# Mutating a nanobody against gamma-glutamylcyclotransferase

The target is gamma-glutamylcyclotransferase from Alphaproteobacteria.

Target sequence: MDHLFVYGSLQPGEANELVMKGIGGEWRKATIKGRWHEEGWGYVNHGLRGMVVDADGQEISGYIFTSSNLKSHWAMLDEFEGSDYERVETSAICPNGESVGVYVYALKRG

Starting nanobody, numbered sequentially along the chain: EVQLVESGGGLVQAGGSLRLSCVASGITIKDDQMAWYRQPPGNERDWVATIVGDLKIYADSVKGRFTVSRDNAKNTLYLQMNSLEPEDTATYYCWDTTKNIWGQGTLVTVSS

Co-folded model of the target and the binder:
């Protein structure tokens, strides 16, 4: 089982939710610590801010997507997110206080 | 019986084109996420392309040369391959990721 934290267009009810629906998995609300930046393809083309992981940053709301199928889809997801983003590891906090290790697509720095 | 059957593979000169077909029977693919993978000789299976709804996503190595498409009336997934190179030689597999069903593969050989 791998975990992906989703905070943009791949979320349930958002523009590209069908991508995650086609992978199949379970959703849980959660937060991570990060900072919003006004860069990246989403911001330039759709006004969506990009996010960087920052343990001293603000709470970023989103969802943990959990699936045994994620391993077969990482190459596709990496390409979908594009070259401005990289897949990194962080911790997400669930409403019950549980800390879960997750992957997340965050803006590349540098 | 549920199956995906690829066809259209064969021997082609570098620079040439092929169109692969993947015909589904026993299921309807129109609402599914579908993908093409390939396995070069002696190597692991690599992702090539994915289609879901109107979204089409390609591996960098094939972007601009390959096009995935779907004909819902024929329940068929396609891969149009242009500007083929010897490195494209592989067995190509169709995958319904939503239902987790793989085809048997079709061999593409690109000669220099």
């Amino acid at each position: 089982m791998d975990h992906l934290f989703v905070y943009g267009s791949l979320q349930p009810g958002e523009a590209n939710e069908l991508v995650m629906k086609g992978i199949g998995g379970e959703w849980r609300k959660a937060t991570i610590k990060g900072r919003w930046h006004e860069e990246g393809w989403g911001y330039v083309n759709h006004g969506l801010r990009g996010m960087v992981v920052d343990a001293d940053g603000q709470e970023i709301s989103g969802y943990i997507f959990t699936s045994s199928n994620l391993k077969s889809h990482w190459a596709m997801l990496d390409e979908f997110e594009g070259s401005d983003y990289e897949r990194v590891e962080t911790s997400a906090i669930c409403p019950n206080g549980e800390s879960v290790g997750v992957y997340v697509y965050a803006l590349k720095r540098g | 019986e549920v199956q995906l059957v690829e066809s259209g593979g064969g021997l082609v000169q570098a620079g040439g084109s092929l169109r692969l077909s993947c015909v589904a029977s026993g299921i309807t693919i129109k609402d599914d996420q579908m993908a093409w993978y390939r396995q070069p000789p002696g190597n692991e299976r690599d992702w090539v392309a994915t289609i879901v709804g109107d979204l089409k996503i390609y591996a960098d190595s094939v972007k601009g040369r390959f096009t995935v498409s779907r004909d819902n009336a024929k329940n068929t997934l396609y891969l149009q391959m242009n500007s083929l190179e010897p490195e494209d030689t592989a067995t190509y597999y169709c995958w319904d990721t939503t239902k987790n069903i793989w085809g048997q593969g079709t061999l593409v050989t690109v000669s220099s």

All structures and binding outcomes here are predictions drawn from computed models, not measurements.

## Glutamine 33 to methionine and tyrosine 58 to glutamate

The binder's Gln33, in CDR1, hydrogen bonds to the backbone of target Val19 and rests against Gly22. Binder Tyr58, in CDR2, only grazes target Glu79.

Together the mutations are predicted to boost binding greatly, and this mutant becomes the working design. Met33 lies against target Val19 and Gly22, while Glu58 stays peripheral. A flexible, nonpolar side chain may suit this helical patch better than an amide, though either mutation could contribute.

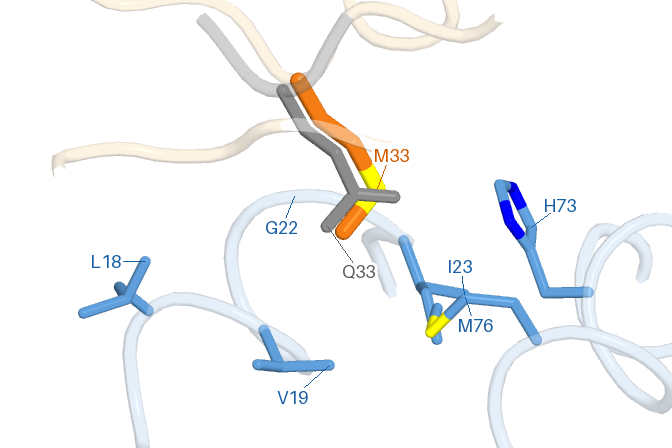
Glutamine 33 to methionine near target Val19, Gly22, Ile23 and Met76, with the old side chain gray, the new one orange and target residues blue. Throughout, dashed lines are the polar contacts of just the one model drawn; the description keeps to bonds found in a majority of the models.

## Isoleucine 57 to phenylalanine and threonine 97 to isoleucine

Binder Ile57, in CDR2, contacts target Met76, Glu79 and Phe80. Thr97, in CDR3, meets target His73.

Enlarging both is predicted to diminish binding sharply, so the working design stands. The mutant has no reliable modeled placement, leaving its contacts unknown. One possibility is that a rigid ring cannot fit where isoleucine does.

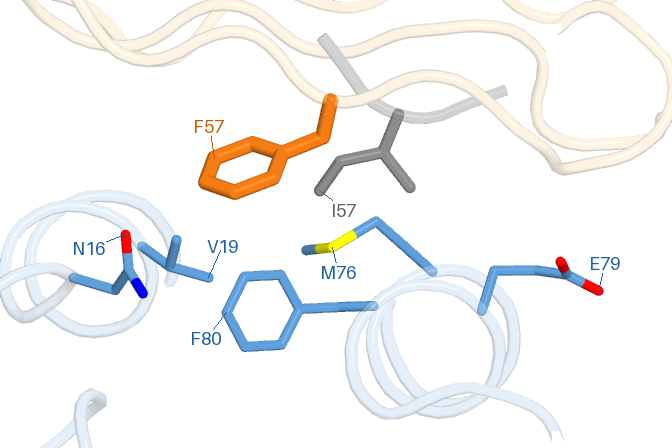
Isoleucine 57 to phenylalanine among target Val19, Met76, Glu79 and Phe80.

## Threonine 50 to methionine and tryptophan 95 to serine

In the binder's CDR2, Thr50 touches target Met76, while Trp95 of CDR3 lies against target Ser72 and His73.

This pair is predicted to diminish binding severely and is discarded. No trustworthy complex emerges. Serine gives up a broad aromatic surface, and methionine may be too long for the threonine site.

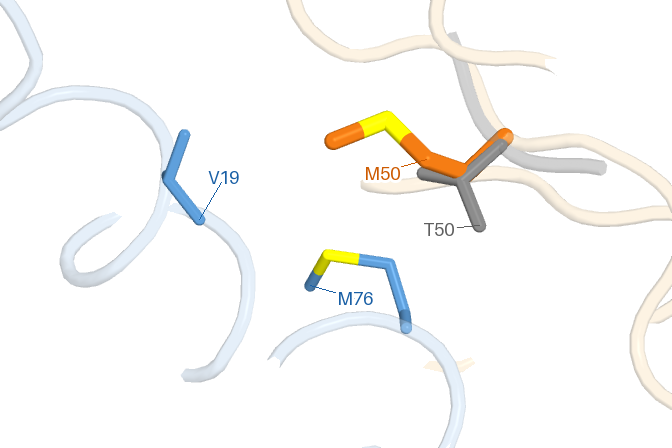
Threonine 50 to methionine beside target Val19 and Met76.

## Methionine 33 to leucine and leucine 55 to tyrosine

Binder Met33 covers target Val19 and Gly22, and Leu55 in CDR2 leans on target Phe80.

The mutations are predicted to diminish binding greatly, and neither is kept. How the mutant would sit is unclear. Branched leucine may lack methionine's reach, or tyrosine may crowd the target's aromatic ring.

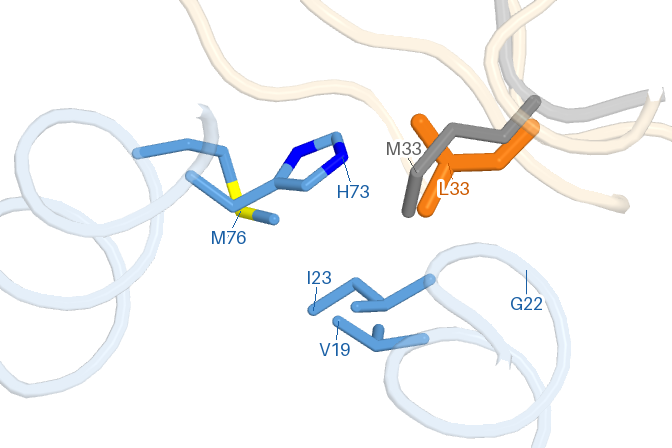
Methionine 33 to leucine near target Val19, Gly22, Ile23 and Met76.

## Glycine 53 to tryptophan and tryptophan 95 to valine

Gly53 in the binder's CDR2 brushes target Leu18, while Trp95 contacts target Ser72 and His73.

Adding one indole ring and removing another is predicted to diminish binding steeply, leaving the working design unchanged. Without a dependable structure, lost glycine flexibility and lost tryptophan packing are both plausible causes.

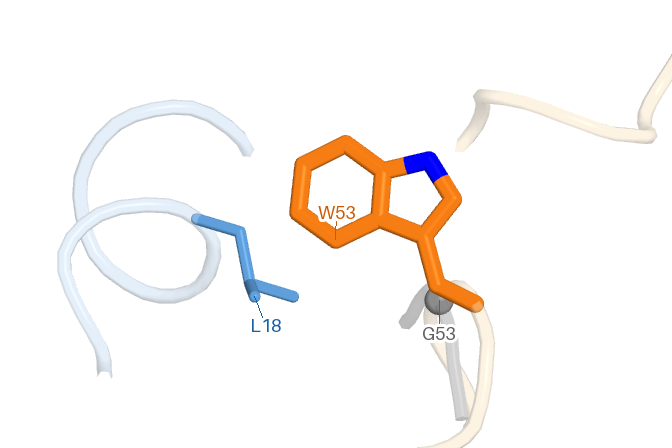
Glycine 53 to tryptophan near target Leu18, with the mutant laid onto the working design's pose.

## Valine 52 to proline and glycine 53 to arginine

These binder residues are CDR2 neighbors. Val52 sits against target Leu18 and Val19, and Gly53 scarcely reaches that leucine.

The combination is predicted to diminish binding heavily and is dropped. Its position on the target is unresolved. Introducing proline and removing glycine both restrict the backbone, which could distort the loop.

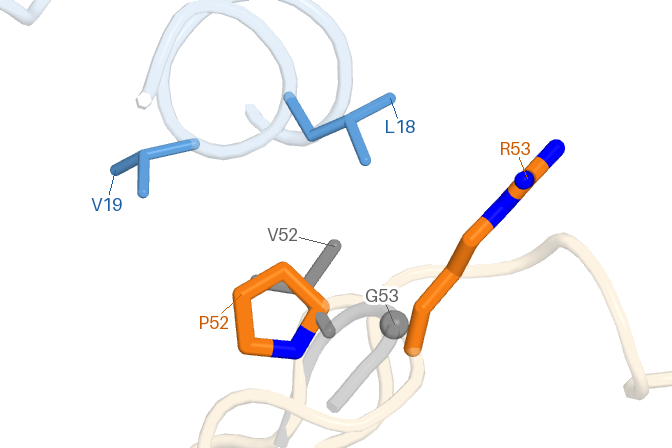
Valine 52 to proline and glycine 53 to arginine beside target Leu18 and Val19.

## Aspartate 31 to glycine and glutamate 58 to tyrosine

Binder Asp31, in CDR1, has no consistent target partner. Glu58, here returning to its original tyrosine, only skims target Glu79.

Removing these two acidic side chains is predicted to diminish binding, so both stay in the working design. Gly31 makes no lasting contact and Tyr58 remains marginal, so the contacts do not explain the loss.

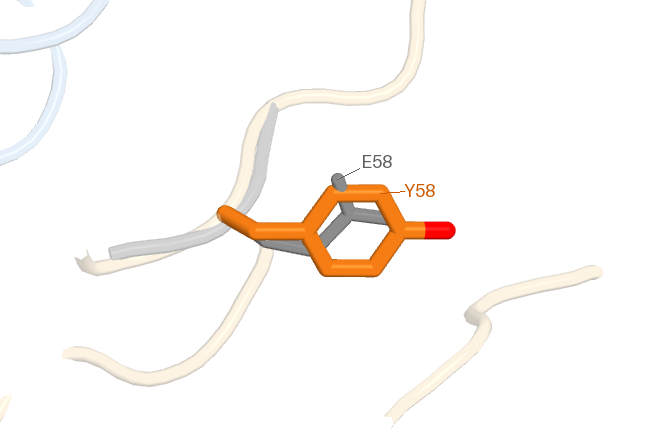
Glutamate 58 to tyrosine, with no target residue close enough to draw.

## Isoleucine 57 to methionine and threonine 98 to histidine

The binder's Ile57 nestles against target Met76, Glu79 and Phe80. Thr98, in CDR3, makes glancing contact with target Gly22.

These changes are predicted to diminish binding strongly and are set aside. The model settles on no convincing arrangement. Methionine preserves nonpolar character, so if position 57 is responsible, shape probably matters there.

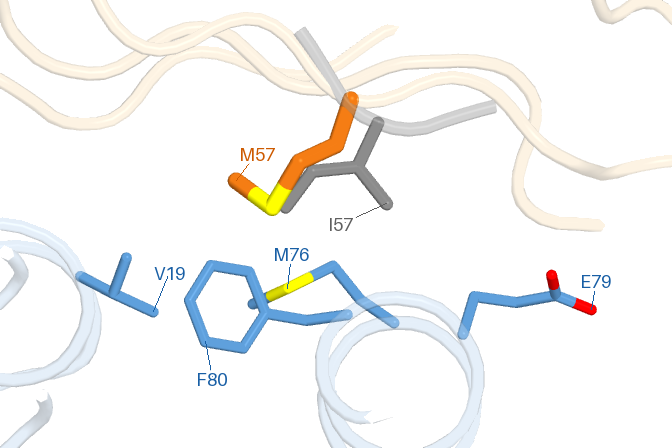
Isoleucine 57 to methionine among target Val19, Met76, Glu79 and Phe80.

## Methionine 33 to glutamate and threonine 98 to asparagine

Binder Met33 rests on target Val19 and Gly22, with binder Thr98 at the fringe of the same glycine.

The pair is predicted to diminish binding sharply, and the working design holds. Although the new contacts cannot be assigned, glutamate would probably have to shed water against a nonpolar patch without a compensating charge.

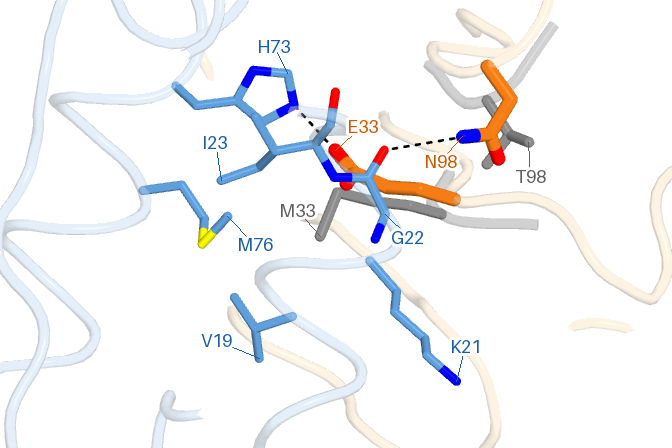
Methionine 33 to glutamate and threonine 98 to asparagine near target Val19, Lys21, Gly22 and Ile23.

## Valine 52 to tryptophan and isoleucine 57 to phenylalanine

Binder Val52 meets target Leu18 and Val19, while binder Ile57 meets target Met76, Glu79 and Phe80.

Making both aromatic is predicted to diminish binding severely, and the mutant is abandoned. It finds no secure placement, perhaps because the added bulk holds CDR2 away from the target's helices.

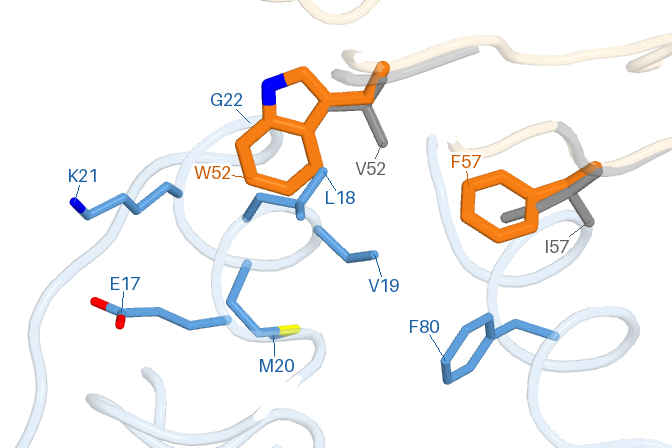
Valine 52 to tryptophan and isoleucine 57 to phenylalanine, laid onto the working design's pose near target Leu18, Val19 and Phe80.

## Isoleucine 57 to phenylalanine and glutamate 58 to tyrosine

Ile57 of the binder spans target Met76, Glu79 and Phe80, whereas its neighbor Glu58 hardly meets Glu79.

This mutant's changes are predicted to diminish binding greatly and are not retained. Phe57 touches target Val19, Met76 and Phe80 but leaves Glu79, and binder Leu55 loses target Phe80. Tyr58 accompanies a smaller loss when paired with Gly31, which suggests that the phenylalanine ring does harm by displacing nearby packing.

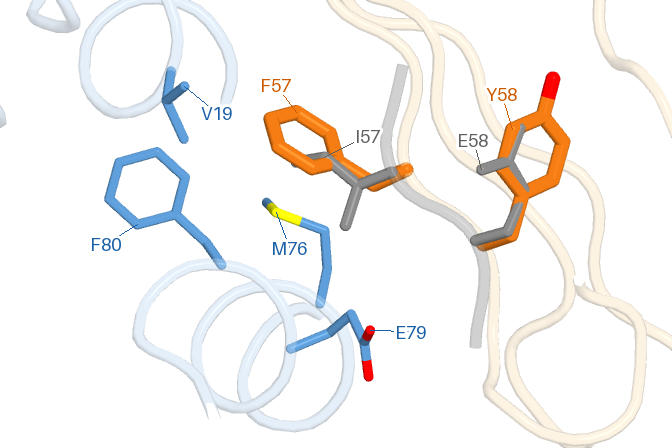
Isoleucine 57 to phenylalanine and glutamate 58 to tyrosine with target Val19, Met76, Glu79 and Phe80.

## Methionine 33 to leucine and leucine 55 to aspartate

The binder's Met33 contacts target Val19 and Gly22, and its Leu55 contacts target Phe80.

Replacing them is predicted to diminish binding steeply, so both remain. No credible bound structure results. Aspartate is probably a poor partner for a phenyl ring, but Leu33, shared with an earlier unfavorable mutant, could also be responsible.

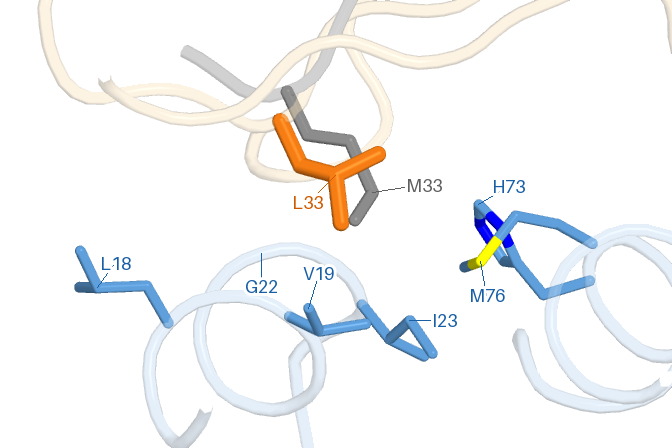
Methionine 33 to leucine with target Leu18, Val19, Gly22 and Met76.

## Glycine 53 to arginine and isoleucine 57 to leucine

Binder Gly53 lies at the edge of target Leu18, and binder Ile57 presses on target Met76, Glu79 and Phe80.

The two mutations are predicted to diminish binding heavily and are rejected. Arg53 reaches target Leu18, but Leu57 keeps only Phe80. Elsewhere, binder Met33 loses target Val19, Thr50 loses target Met76, and framework Tyr37 loses its hydrogen bond to the backbone of target Ser72. Such scattered losses suggest that the whole binder shifts.

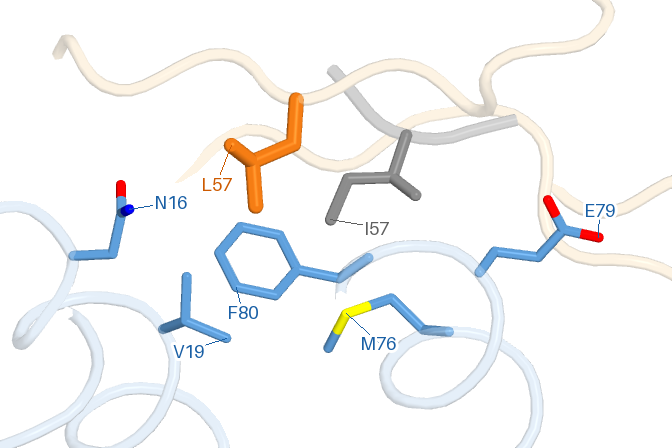
Isoleucine 57 to leucine near target Met76, Glu79 and Phe80.

## Leucine 55 to isoleucine and isoleucine 57 to valine

Both binder residues touch target Phe80, and Ile57 also meets target Met76 and Glu79.

The pair is predicted to boost binding and joins Met33 and Glu58 in the working design. Ile55 reaches target Asn16 and Val19 as well as Phe80, and Val57 keeps its predecessor's partners, although binder Trp95 loses target His73. Valine retains branching at the beta carbon, next to the backbone, and its smaller size may make room for Ile55. Neither mutation can be credited alone.

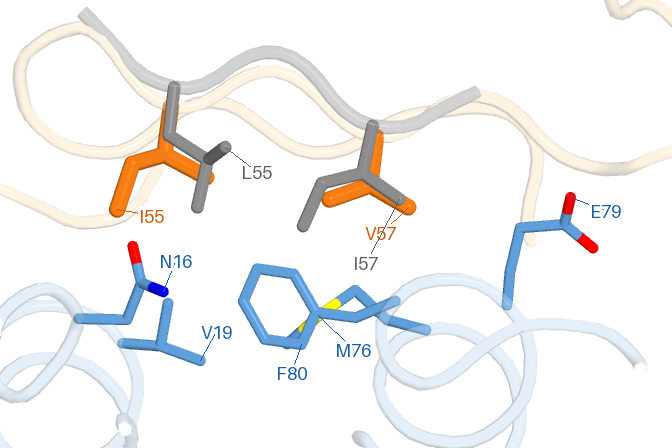
Leucine 55 to isoleucine and isoleucine 57 to valine among target Asn16, Val19, Met76, Glu79 and Phe80.

## Threonine 50 to glycine and glutamate 58 to serine

Binder Thr50 abuts target Met76, while Glu58 has only a faint contact with target Glu79.

Shortening both is predicted to diminish binding sharply, so neither change carries forward. The bound arrangement is uncertain. Glycine may leave a cavity beside the target's methionine or loosen the binder's strand.

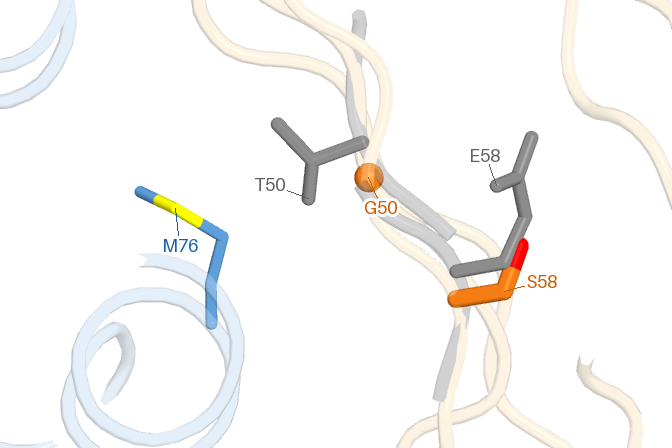
Threonine 50 to glycine and glutamate 58 to serine with target Met76.

## Valine 52 to alanine and glycine 53 to phenylalanine

The binder's Val52 engages target Leu18 and Val19, and Gly53 just brushes Leu18.

Moving bulk along the loop is predicted to diminish binding strongly, and the working design is kept. Ala52 has no stable contact, Phe53 rests on target Leu18, and binder Asp60 gains a backbone hydrogen bond with target Glu79. These additions apparently cannot replace valine's packing, although losing glycine may also cost something.

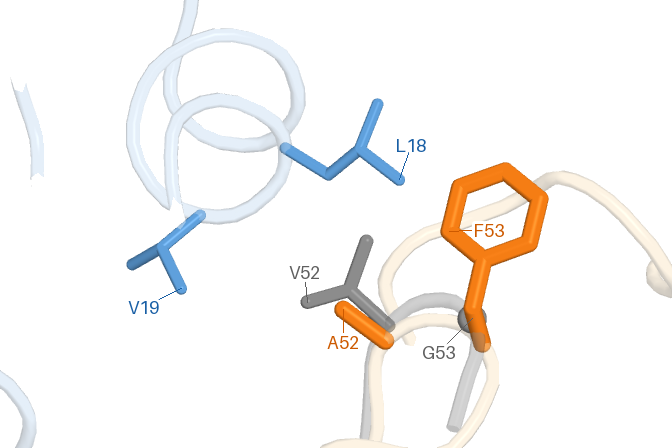
Valine 52 to alanine and glycine 53 to phenylalanine beside target Leu18 and Val19.

## Isoleucine 55 to leucine and threonine 97 to valine

Binder Ile55 bridges target Asn16, Val19 and Phe80, while Thr97 adjoins target His73.

These mutations are predicted to diminish binding greatly and are discarded. Leu55 touches only target Phe80, and Val97 keeps target His73. Binder Trp95 regains that histidine, but Met33 loses target Val19 and Val57 loses target Met76. This pattern supports a role for isoleucine's shape, though removing the threonine hydroxyl may matter too.

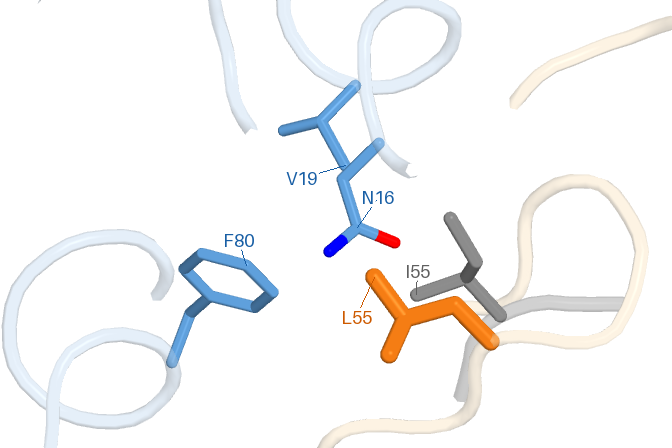
Isoleucine 55 to leucine near target Asn16, Val19 and Phe80.

## Threonine 50 to glycine and valine 57 to aspartate

Binder Thr50 and Val57 share target Met76, and Val57 also contacts target Glu79 and Phe80.

Changing both is predicted to diminish binding severely, so the working design stands. The mutant cannot be placed reliably. Aspartate would bring negative charge toward nonpolar side chains and the target's glutamate, while glycine probably removes further packing.

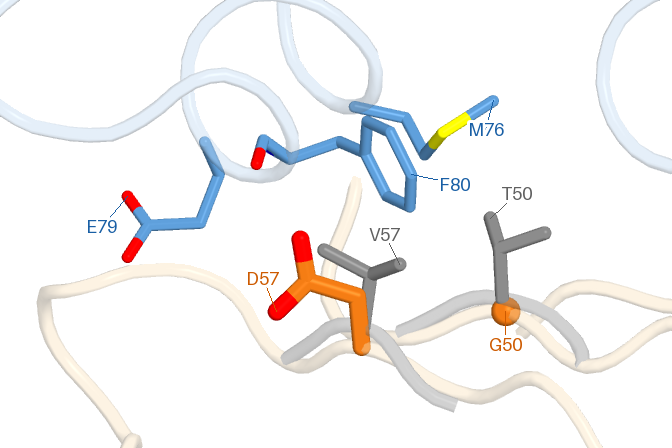
Threonine 50 to glycine and valine 57 to aspartate, laid onto the working design's pose beside target Met76, Glu79 and Phe80.

## Aspartate 32 to glutamate and valine 57 to leucine

Asp32, in the binder's CDR1, has no persistent target contact. Val57 fits against target Met76, Glu79 and Phe80.

Lengthening both is predicted to diminish binding, and neither mutation is adopted. Glu32 stays unengaged, and Leu57 retains target Met76 and Phe80 but not Glu79. Binder Ile55 loses target Val19, and binder Lys63 stops packing against Glu79. In exchange, Trp95 meets target His73 and Thr97 hydrogen bonds to the backbone of target Gly22. Leucine's more distant branch may unsettle its neighbors.

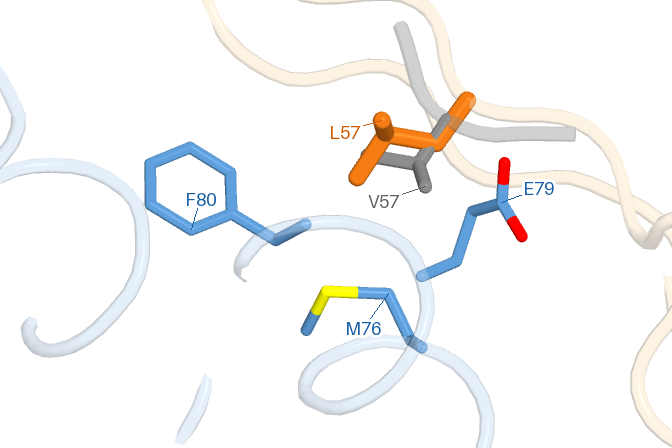
Valine 57 to leucine beside target Met76, Glu79 and Phe80.

## The resulting design

The best design overall carries glutamine 33 to methionine, leucine 55 to isoleucine, isoleucine 57 to valine and tyrosine 58 to glutamate. Together they are predicted to boost binding greatly over the start, with a confidently modeled interface.

Final sequence: EVQLVESGGGLVQAGGSLRLSCVASGITIKDDMMAWYRQPPGNERDWVATIVGDIKVEADSVKGRFTVSRDNAKNTLYLQMNSLEPEDTATYYCWDTTKNIWGQGTLVTVSS

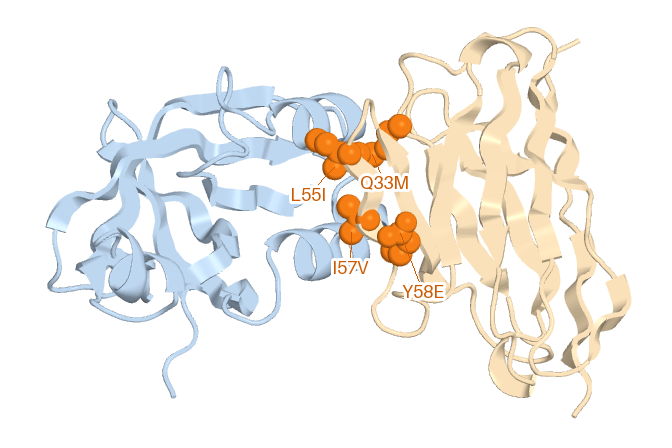
The final complex, with the target pale blue, the binder pale orange and side chains that differ from the start as orange spheres.

## What this target wants from a binder

The predictions favor closely fitted, nonpolar side chains against the target's helices. Flexible methionine suits binder position 33, where it ultimately touches target Val19, Gly22, Ile23 and Met76. In CDR2, they favor compact, beta-branched residues: Thr50 on target Met76, Val52 on target Leu18 and Val19, Ile55 on target Asn16, Val19 and Phe80, and Val57 on target Met76, Glu79 and Phe80.

Binder Trp95 and Thr97 cover target Ser72 and His73, respectively. The framework adds modeled contacts whose importance is untested: Tyr37 hydrogen bonds to the backbone of target Ser72, Trp47 lies over target Ala75, Met76 and Glu79, and Lys63 forms a salt bridge with that glutamate.

The predictions disfavor mutants with acidic residues at binder positions 33, 55 or 57, with phenylalanine, methionine or leucine at 57, or with leucine at 33. They likewise favor keeping Thr50, Val52, Gly53 and Trp95. Because the mutations come in pairs, these single-position preferences remain inferences, but together they suggest that side-chain shape matters more here than added bulk.